# Side-chain substitutions in a minibinder against a CdiI immunity protein domain

The binder covers a mixed surface of helices and loops, where aromatic side chains lie among charged ones. This surface belongs to a CdiI immunity protein domain-containing protein from *Paenibacillus*, and the binder is a helical miniprotein of 86 residues. All structures and binding effects are predicted from modelled interfaces, not measured.

Target sequence: MSKSKNLDTYKWFISGYFNISYRWNELEMAINNFIEYEEKKEVEKLLAEVNFIKELGDWEYLRKVNIETAEIYYDEDRNKEFIRIMISVLTEKLKV

Starting binder sequence: SRATLDALIRRSRSLDAFLIRARRRLRRLKAAAGGGGDPDEIRELEEVMAEAVRERKEVLRLIAPPFVRNPDFGDEFNQDVALAAQ

The two are predicted to dock like this:
Amino acid sequence: MSKSKNLDTYKWFISGYFNISYRWNELEMAINNFIEYEEKKEVEKLLAEVNFIKELGDWEYLRKVNIETAEIYYDEDRNKEFIRIMISVLTEKLKV
Amino acid sequence: SRATLDALIRRSRSLDAFLIRARRRLRRLKAAAGGGGDPDEIRELEEVMAEAVRERKEVLRLIAPPFVRNPDFGDEFNQDVALAAQ
């Protein structure tokens, strides 16, 4: 697999569904909105991208992406928790 | 002021809603007739969306307090602290 992966779906999520104008306690609602309004294929791409982010483990890169894309200024621990929650919610919602 | 911040948040969320709908319309236009949708309509929608993205980025920067963007305050601040300071 290449060293870097396109994060276009992740960037779309944090720009349109969960940016600095949203509070932490609105994160699960934002993920549910994404699942409701986007095609299943896009939801699967988002999950694949956040799993890739976790596997890559380059938290400084994620921090820069979050700031540049959405004005999200999380520290490393908060970014790890952010990705953990996203994987957890997306994985659960995609189970059938 | 709080009223100004509330207006910025409402504007940002309005742009979010527009961009979500516009992206769906763009996908439909690009899919129409085997990718034969009206190229002028596609280009015009892409231009309006790009303008909305630029405006949203500026609105989001106005919501974020300046000290959150300052590298001297970097990782010591997070979104909850920034929102509480608003």

Each design makes one substitution in the parent sequence, meaning the best sequence so far.

## 1. Isoleucine 9 to leucine

Ile9, in the binder's first helix, grazes target Ser21. Predicted binding by the leucine variant trails that of the parent sequence, which is kept. Leu9 rests more fully against Ser21, so the contacts do not explain the loss.

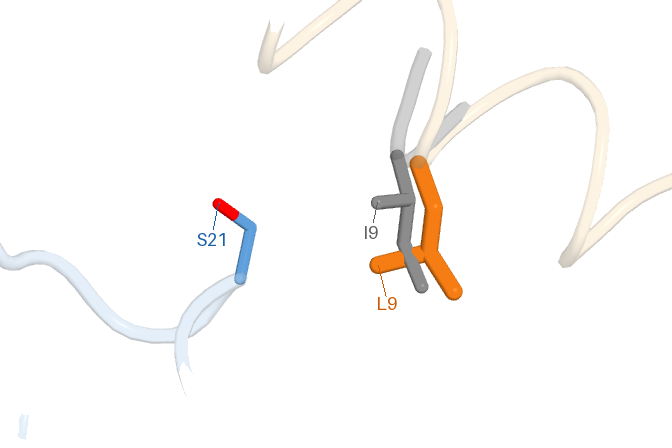
Isoleucine 9 to leucine beside target Ser21, with the old side chain gray, the new one orange and target residues blue. The close-ups each come from a single predicted structure, whose polar contacts are dashed; the text counts only contacts that most of the models share.

## 2. Arginine 13 to methionine

Arg13, also in helix 1, hydrogen-bonds to the target's Ser21 backbone, lies against its Tyr22 and forms a salt bridge with its Glu26. In the model, methionine renders the binder far less sticky toward the target, and it is discarded. No reliable bound arrangement emerges. Methionine is long and flexible but lacks the charged, hydrogen-bonding guanidinium group, whose removal probably costs the binder an anchor.

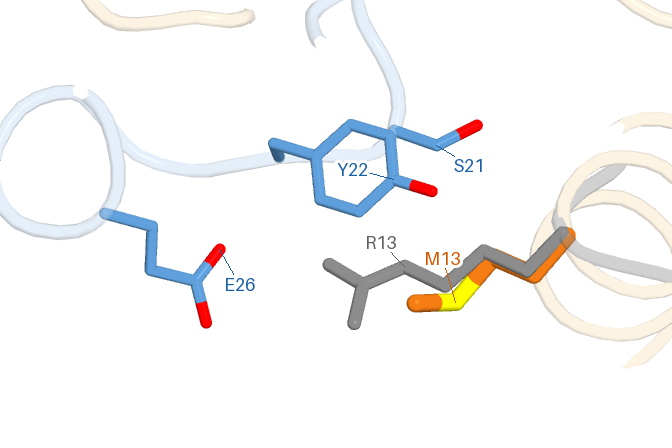
Arginine 13 to methionine, with target Ser21, Tyr22 and Glu26.

## 3. Aspartate 80 to phenylalanine

Consider phenylalanine in place of Asp80, a binder loop residue that pairs with target Arg78. Predicted affinity is neither appreciably raised nor lowered, and the parent sequence stands. The binder shifts, leaving Phe80 in marginal contact with target Ile20 and bringing binder Ala85 against target Arg23. Either the salt bridge contributes little or the new packing offsets its loss.

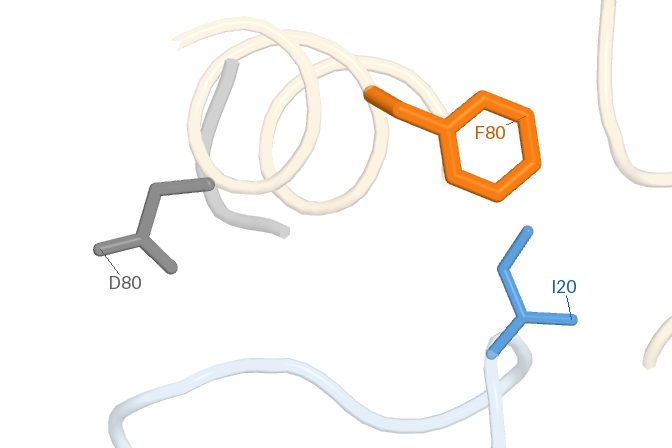
Aspartate 80 to phenylalanine near target Ile20, with the old binder overlaid on the new pose.

## 4. Leucine 60 to asparagine

Leu60, in binder helix 2, nestles among target Asn19, Ile20, Ala70 and Glu71. The model says that asparagine leaves the interface about as strong as before, so leucine stays. Asn60 retains the contacts with Ile20 and Glu71, while binder Arg13 gains packing against target Ser21. A polar residue of similar size apparently suffices at this partly polar site.

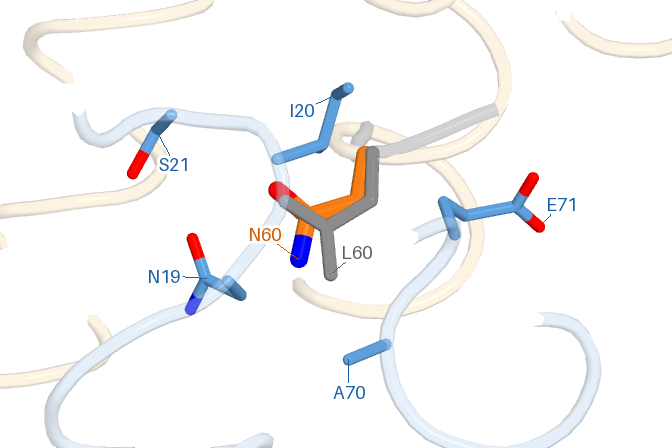
Leucine 60 to asparagine, with target Asn19, Ile20, Ser21, Ala70 and Glu71.

## 5. Leucine 19 to tyrosine

Leu19, in binder helix 1, leans on target Trp12. In the prediction, the tyrosine variant looks like a worse binder than the parent sequence and is set aside. Tyr19 still meets Trp12, and the contacts offer no clear cause, although the larger, more polar ring may fit less comfortably.

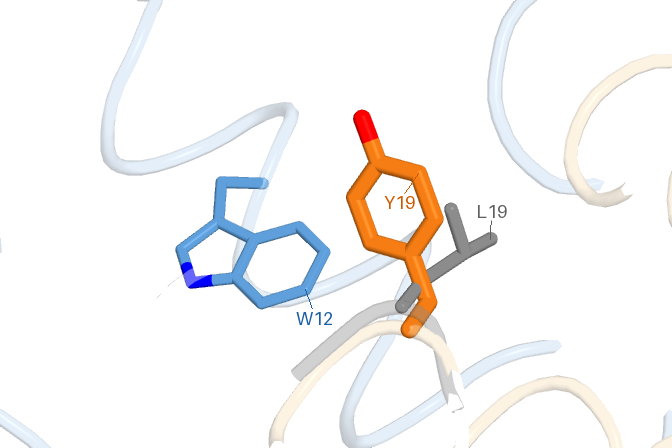
Leucine 19 to tyrosine beside target Trp12.

## 6. Arginine 23 to phenylalanine

One turn farther along, binder Arg23 also lies against target Trp12. The phenylalanine variant is predicted to associate far less readily than the parent sequence, which is retained. Phe23 keeps the tryptophan contact, but the binder moves: its Arg24 gains a hydrogen bond to the target's Tyr37 backbone, and its Leu60 leaves target Ala70. Arginine may offer the indole ring a cation–π interaction that a neutral ring cannot replace.

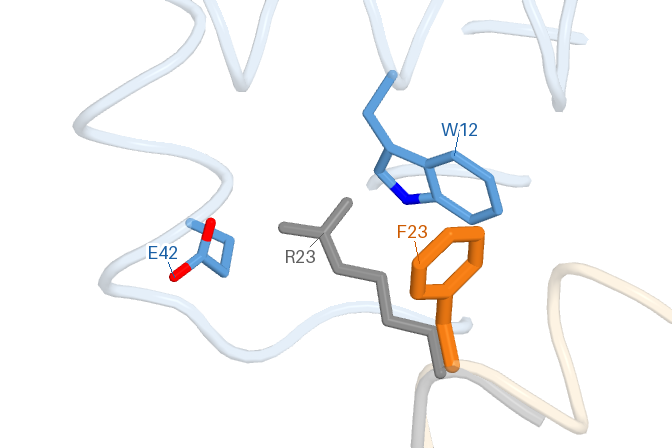
Arginine 23 to phenylalanine, with target Trp12 and Glu42.

## 7. Aspartate 75 to asparagine

Binder Asp75, in helix 3, lightly brushes the target's own Asp75. Computed binding by the asparagine variant resembles that of the parent sequence, and the substitution is not adopted. The binder repositions, and Asn75 has no persistent partner. Any repulsion between the aspartates is probably too weak for its removal to matter.

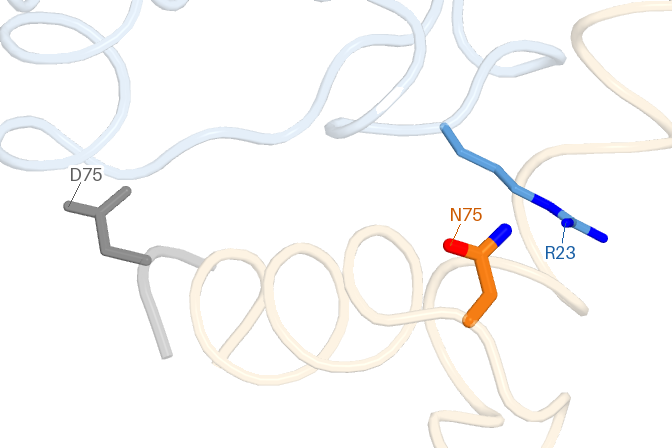
Aspartate 75 to asparagine near target Arg23, with the old binder overlaid on the new pose.

## 8. Isoleucine 20 to leucine

Binder Ile20, in helix 1, sits against target Trp12 and Tyr17. Leucine is predicted to render the binder much less sticky, so isoleucine remains. Leu20 keeps Tyr17 but trades Trp12 for target Tyr37, and binder Asp16 loses its packing against target Gly16. Because the two side chains are isomers, shape is the likely cause, with branching at the β-carbon better suited to this aromatic patch.

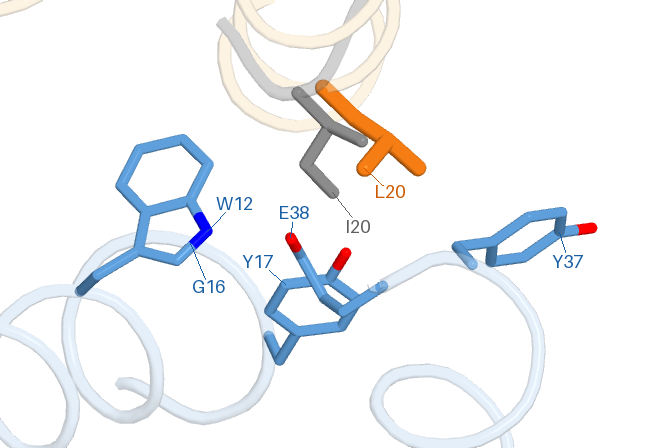
Isoleucine 20 to leucine, with target Trp12, Gly16, Tyr17, Tyr37 and Glu38.

## 9. Leucine 60 to alanine

Consider alanine in place of binder Leu60, which contacts target Asn19, Ile20, Ala70 and Glu71. Expected affinity is lowered, and the parent sequence is kept. Ala60 reaches only Glu71. Binder Val68 also loses target Tyr73, although binder Arg13 and Asn78 gain contacts. Since asparagine is tolerated here, the position seems to need bulk more than hydrophobicity, perhaps to reach target Ile20.

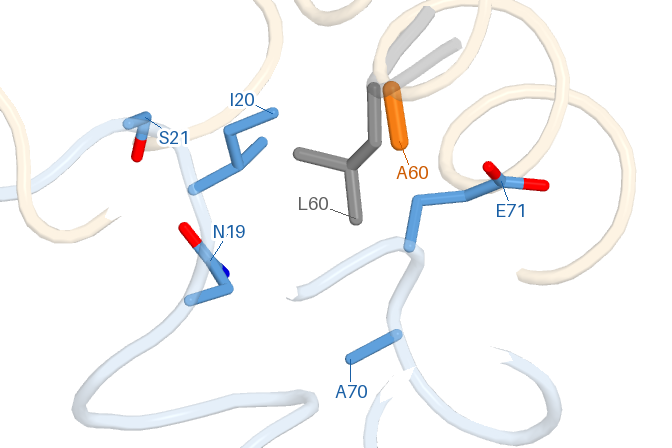
Leucine 60 to alanine, with target Asn19, Ile20, Ser21, Ala70 and Glu71.

## 10. Arginine 13 to tryptophan

This design returns to binder Arg13, the partner of target Ser21, Tyr22 and Glu26. The model says that tryptophan weakens the interface, and arginine stays. Trp13 preserves the Ser21 backbone hydrogen bond and the Tyr22 packing, but not the Glu26 salt bridge. Binder Ser12 gains a hydrogen bond to target Ser21, while binder Val68 leaves target Tyr73. The missing charge plausibly explains the decline, and the surviving contacts may explain why it is milder than with methionine.

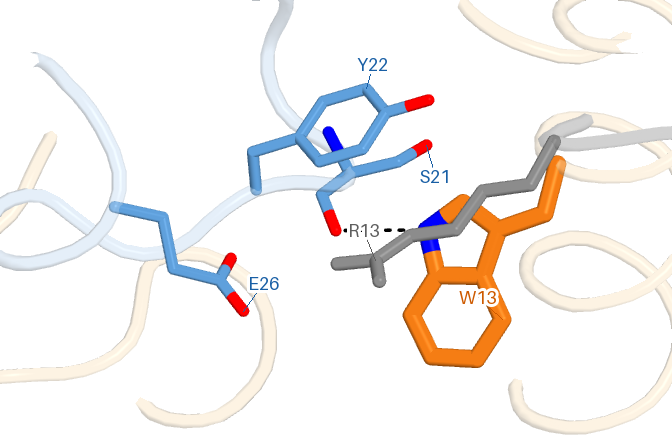
Arginine 13 to tryptophan, with target Ser21, Tyr22 and Glu26.

## 11. Asparagine 78 to glycine

Asn78, in a binder loop, skims target Tyr73, Tyr74 and Arg78. As modelled, the glycine variant looks like a better binder, and it becomes the parent sequence. Gly78 makes only glancing contact with those residues and target Trp24. Elsewhere, binder Ile63 settles against target Ser21 and binder Glu76 against target Arg23, although binder Val68 loses Tyr73 and binder Arg13 approaches the like-charged Arg23. Glycine's backbone freedom may let the neighbouring segment seat more closely.

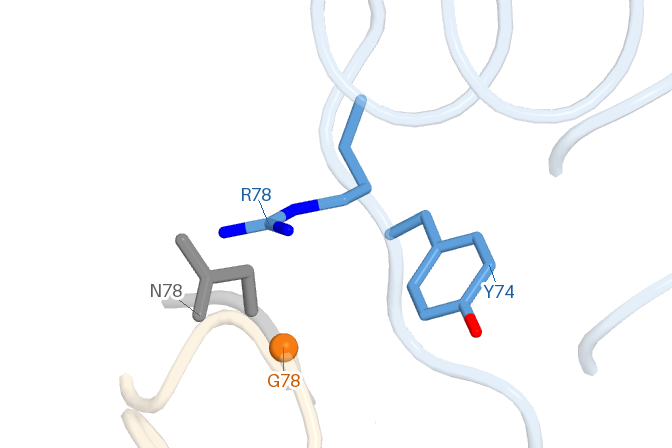
Asparagine 78 to glycine near target Tyr74 and Arg78, with the old binder overlaid on the new pose.

## 12. Alanine 84 to isoleucine

Ala84, in binder helix 4, rests on target Tyr73. The isoleucine variant is expected to associate more readily than the parent sequence, and Ile84 is carried forward alongside Gly78. Its partner is still Tyr73, so the gain probably comes from covering more of the ring with nonpolar surface.

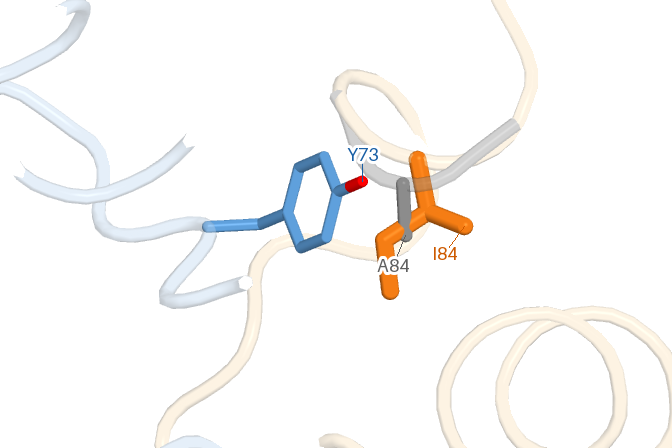
Alanine 84 to isoleucine beside target Tyr73.

## 13. Phenylalanine 77 to tyrosine

Phe77, in binder helix 3, lies along target Ser21, Tyr22 and Arg23. Predicted binding by the tyrosine variant resembles that of the parent sequence, which is unchanged. Tyr77 meets the same residues, suggesting that the ring provides the contact and the hydroxyl adds little.

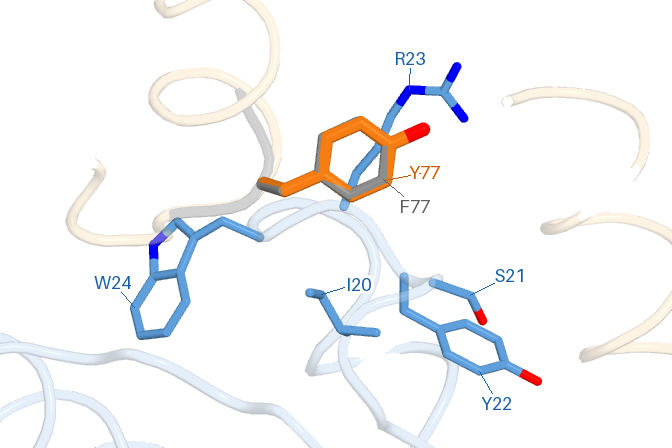
Phenylalanine 77 to tyrosine, with target Ile20, Ser21, Tyr22, Arg23 and Trp24.

## 14. Arginine 11 to glutamate

Arg11, in binder helix 1, has no lasting contact with the target. In the model, glutamate renders the binder about as sticky as before, and it is not retained. Glu11 likewise finds no partner, which probably explains why even a charge reversal is tolerated.

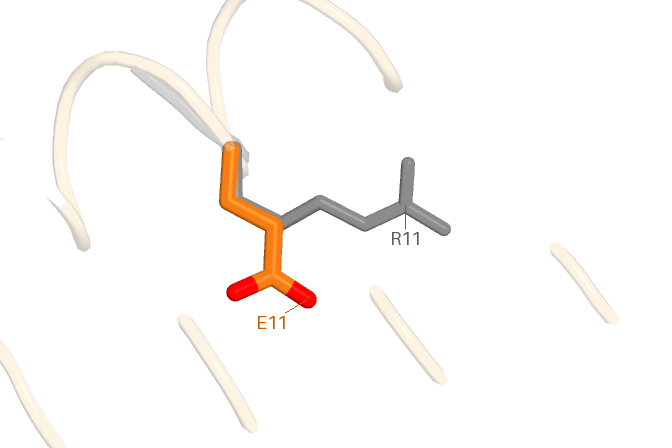
Arginine 11 to glutamate, with no target residue near enough to be drawn.

## 15. Isoleucine 84 to aspartate

Consider aspartate in place of Ile84, which meets target Tyr73 from binder helix 4. Relative to the parent sequence, predicted affinity is sharply lowered, and isoleucine is kept. Asp84 scarcely reaches the ring, and a backbone hydrogen bond between binder Glu76 and target Trp24 disappears. A short, strongly hydrated carboxylate is a poor partner for an aromatic face and may loosen this whole segment.

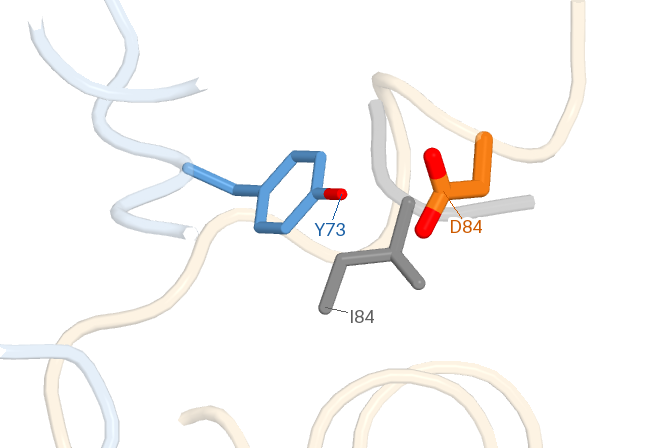
Isoleucine 84 to aspartate beside target Tyr73.

## 16. Glutamine 79 to leucine

Gln79, in a binder loop, contacts target Ile20 and Tyr74 and hydrogen-bonds to the target's Tyr73 backbone. The model says that leucine leaves the strength of the interface essentially intact, and glutamine stays. Leu79 packs against all these residues without the hydrogen bond, while binder Arg61 loses its salt bridge to target Glu71. Added nonpolar contact may balance the polar losses.

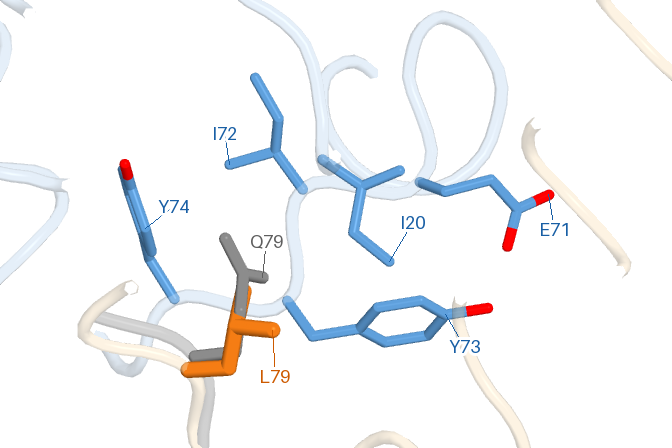
Glutamine 79 to leucine, with target Ile20, Glu71, Ile72, Tyr73 and Tyr74.

## The resulting binder and the target's preferences

The best design is design 12, which combines asparagine 78 to glycine with alanine 84 to isoleucine. It is predicted to bind far better than the starting sequence, and its interface is modelled with confidence.

Final binder sequence: SRATLDALIRRSRSLDAFLIRARRRLRRLKAAAGGGGDPDEIRELEEVMAEAVRERKEVLRLIAPPFVRNPDFGDEFGQDVALIAQ

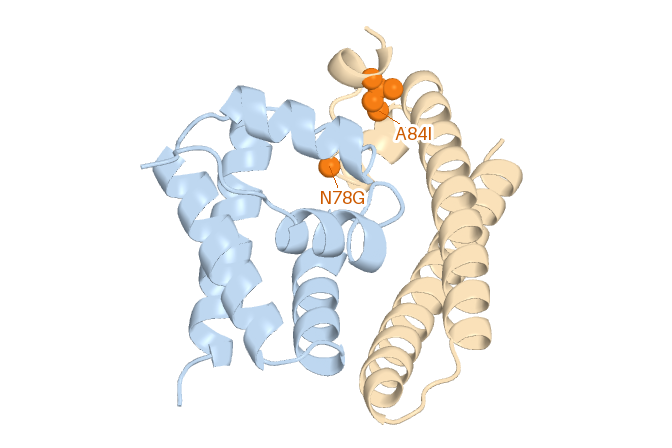
The final complex, with the target pale blue, the binder pale orange and the substituted positions, Gly78 and Ile84, as orange spheres.

In binder helix 1, the predictions favor arginine at 13 for target Ser21, Tyr22 and Glu26, and leucine at 19, isoleucine at 20 and arginine at 23 around target Trp12. Isoleucine is also preferred to leucine at 9. In helix 2, position 60 appears to need a medium-sized side chain, either leucine or asparagine. Toward the binder's C-terminus, the predictions favor glycine at 78 and a bulky nonpolar residue such as isoleucine at 84, against target Tyr73. Binder positions 11, 75, 77, 79 and 80 each tolerate the one alternative tried.

The predictions argue against removing the positive charge at 13 or 23, enlarging 19 to tyrosine, shrinking 60 to alanine or placing a carboxylate at 84. They also argue against leucine at 20, where the target appears to require a particular shape as well as hydrophobicity.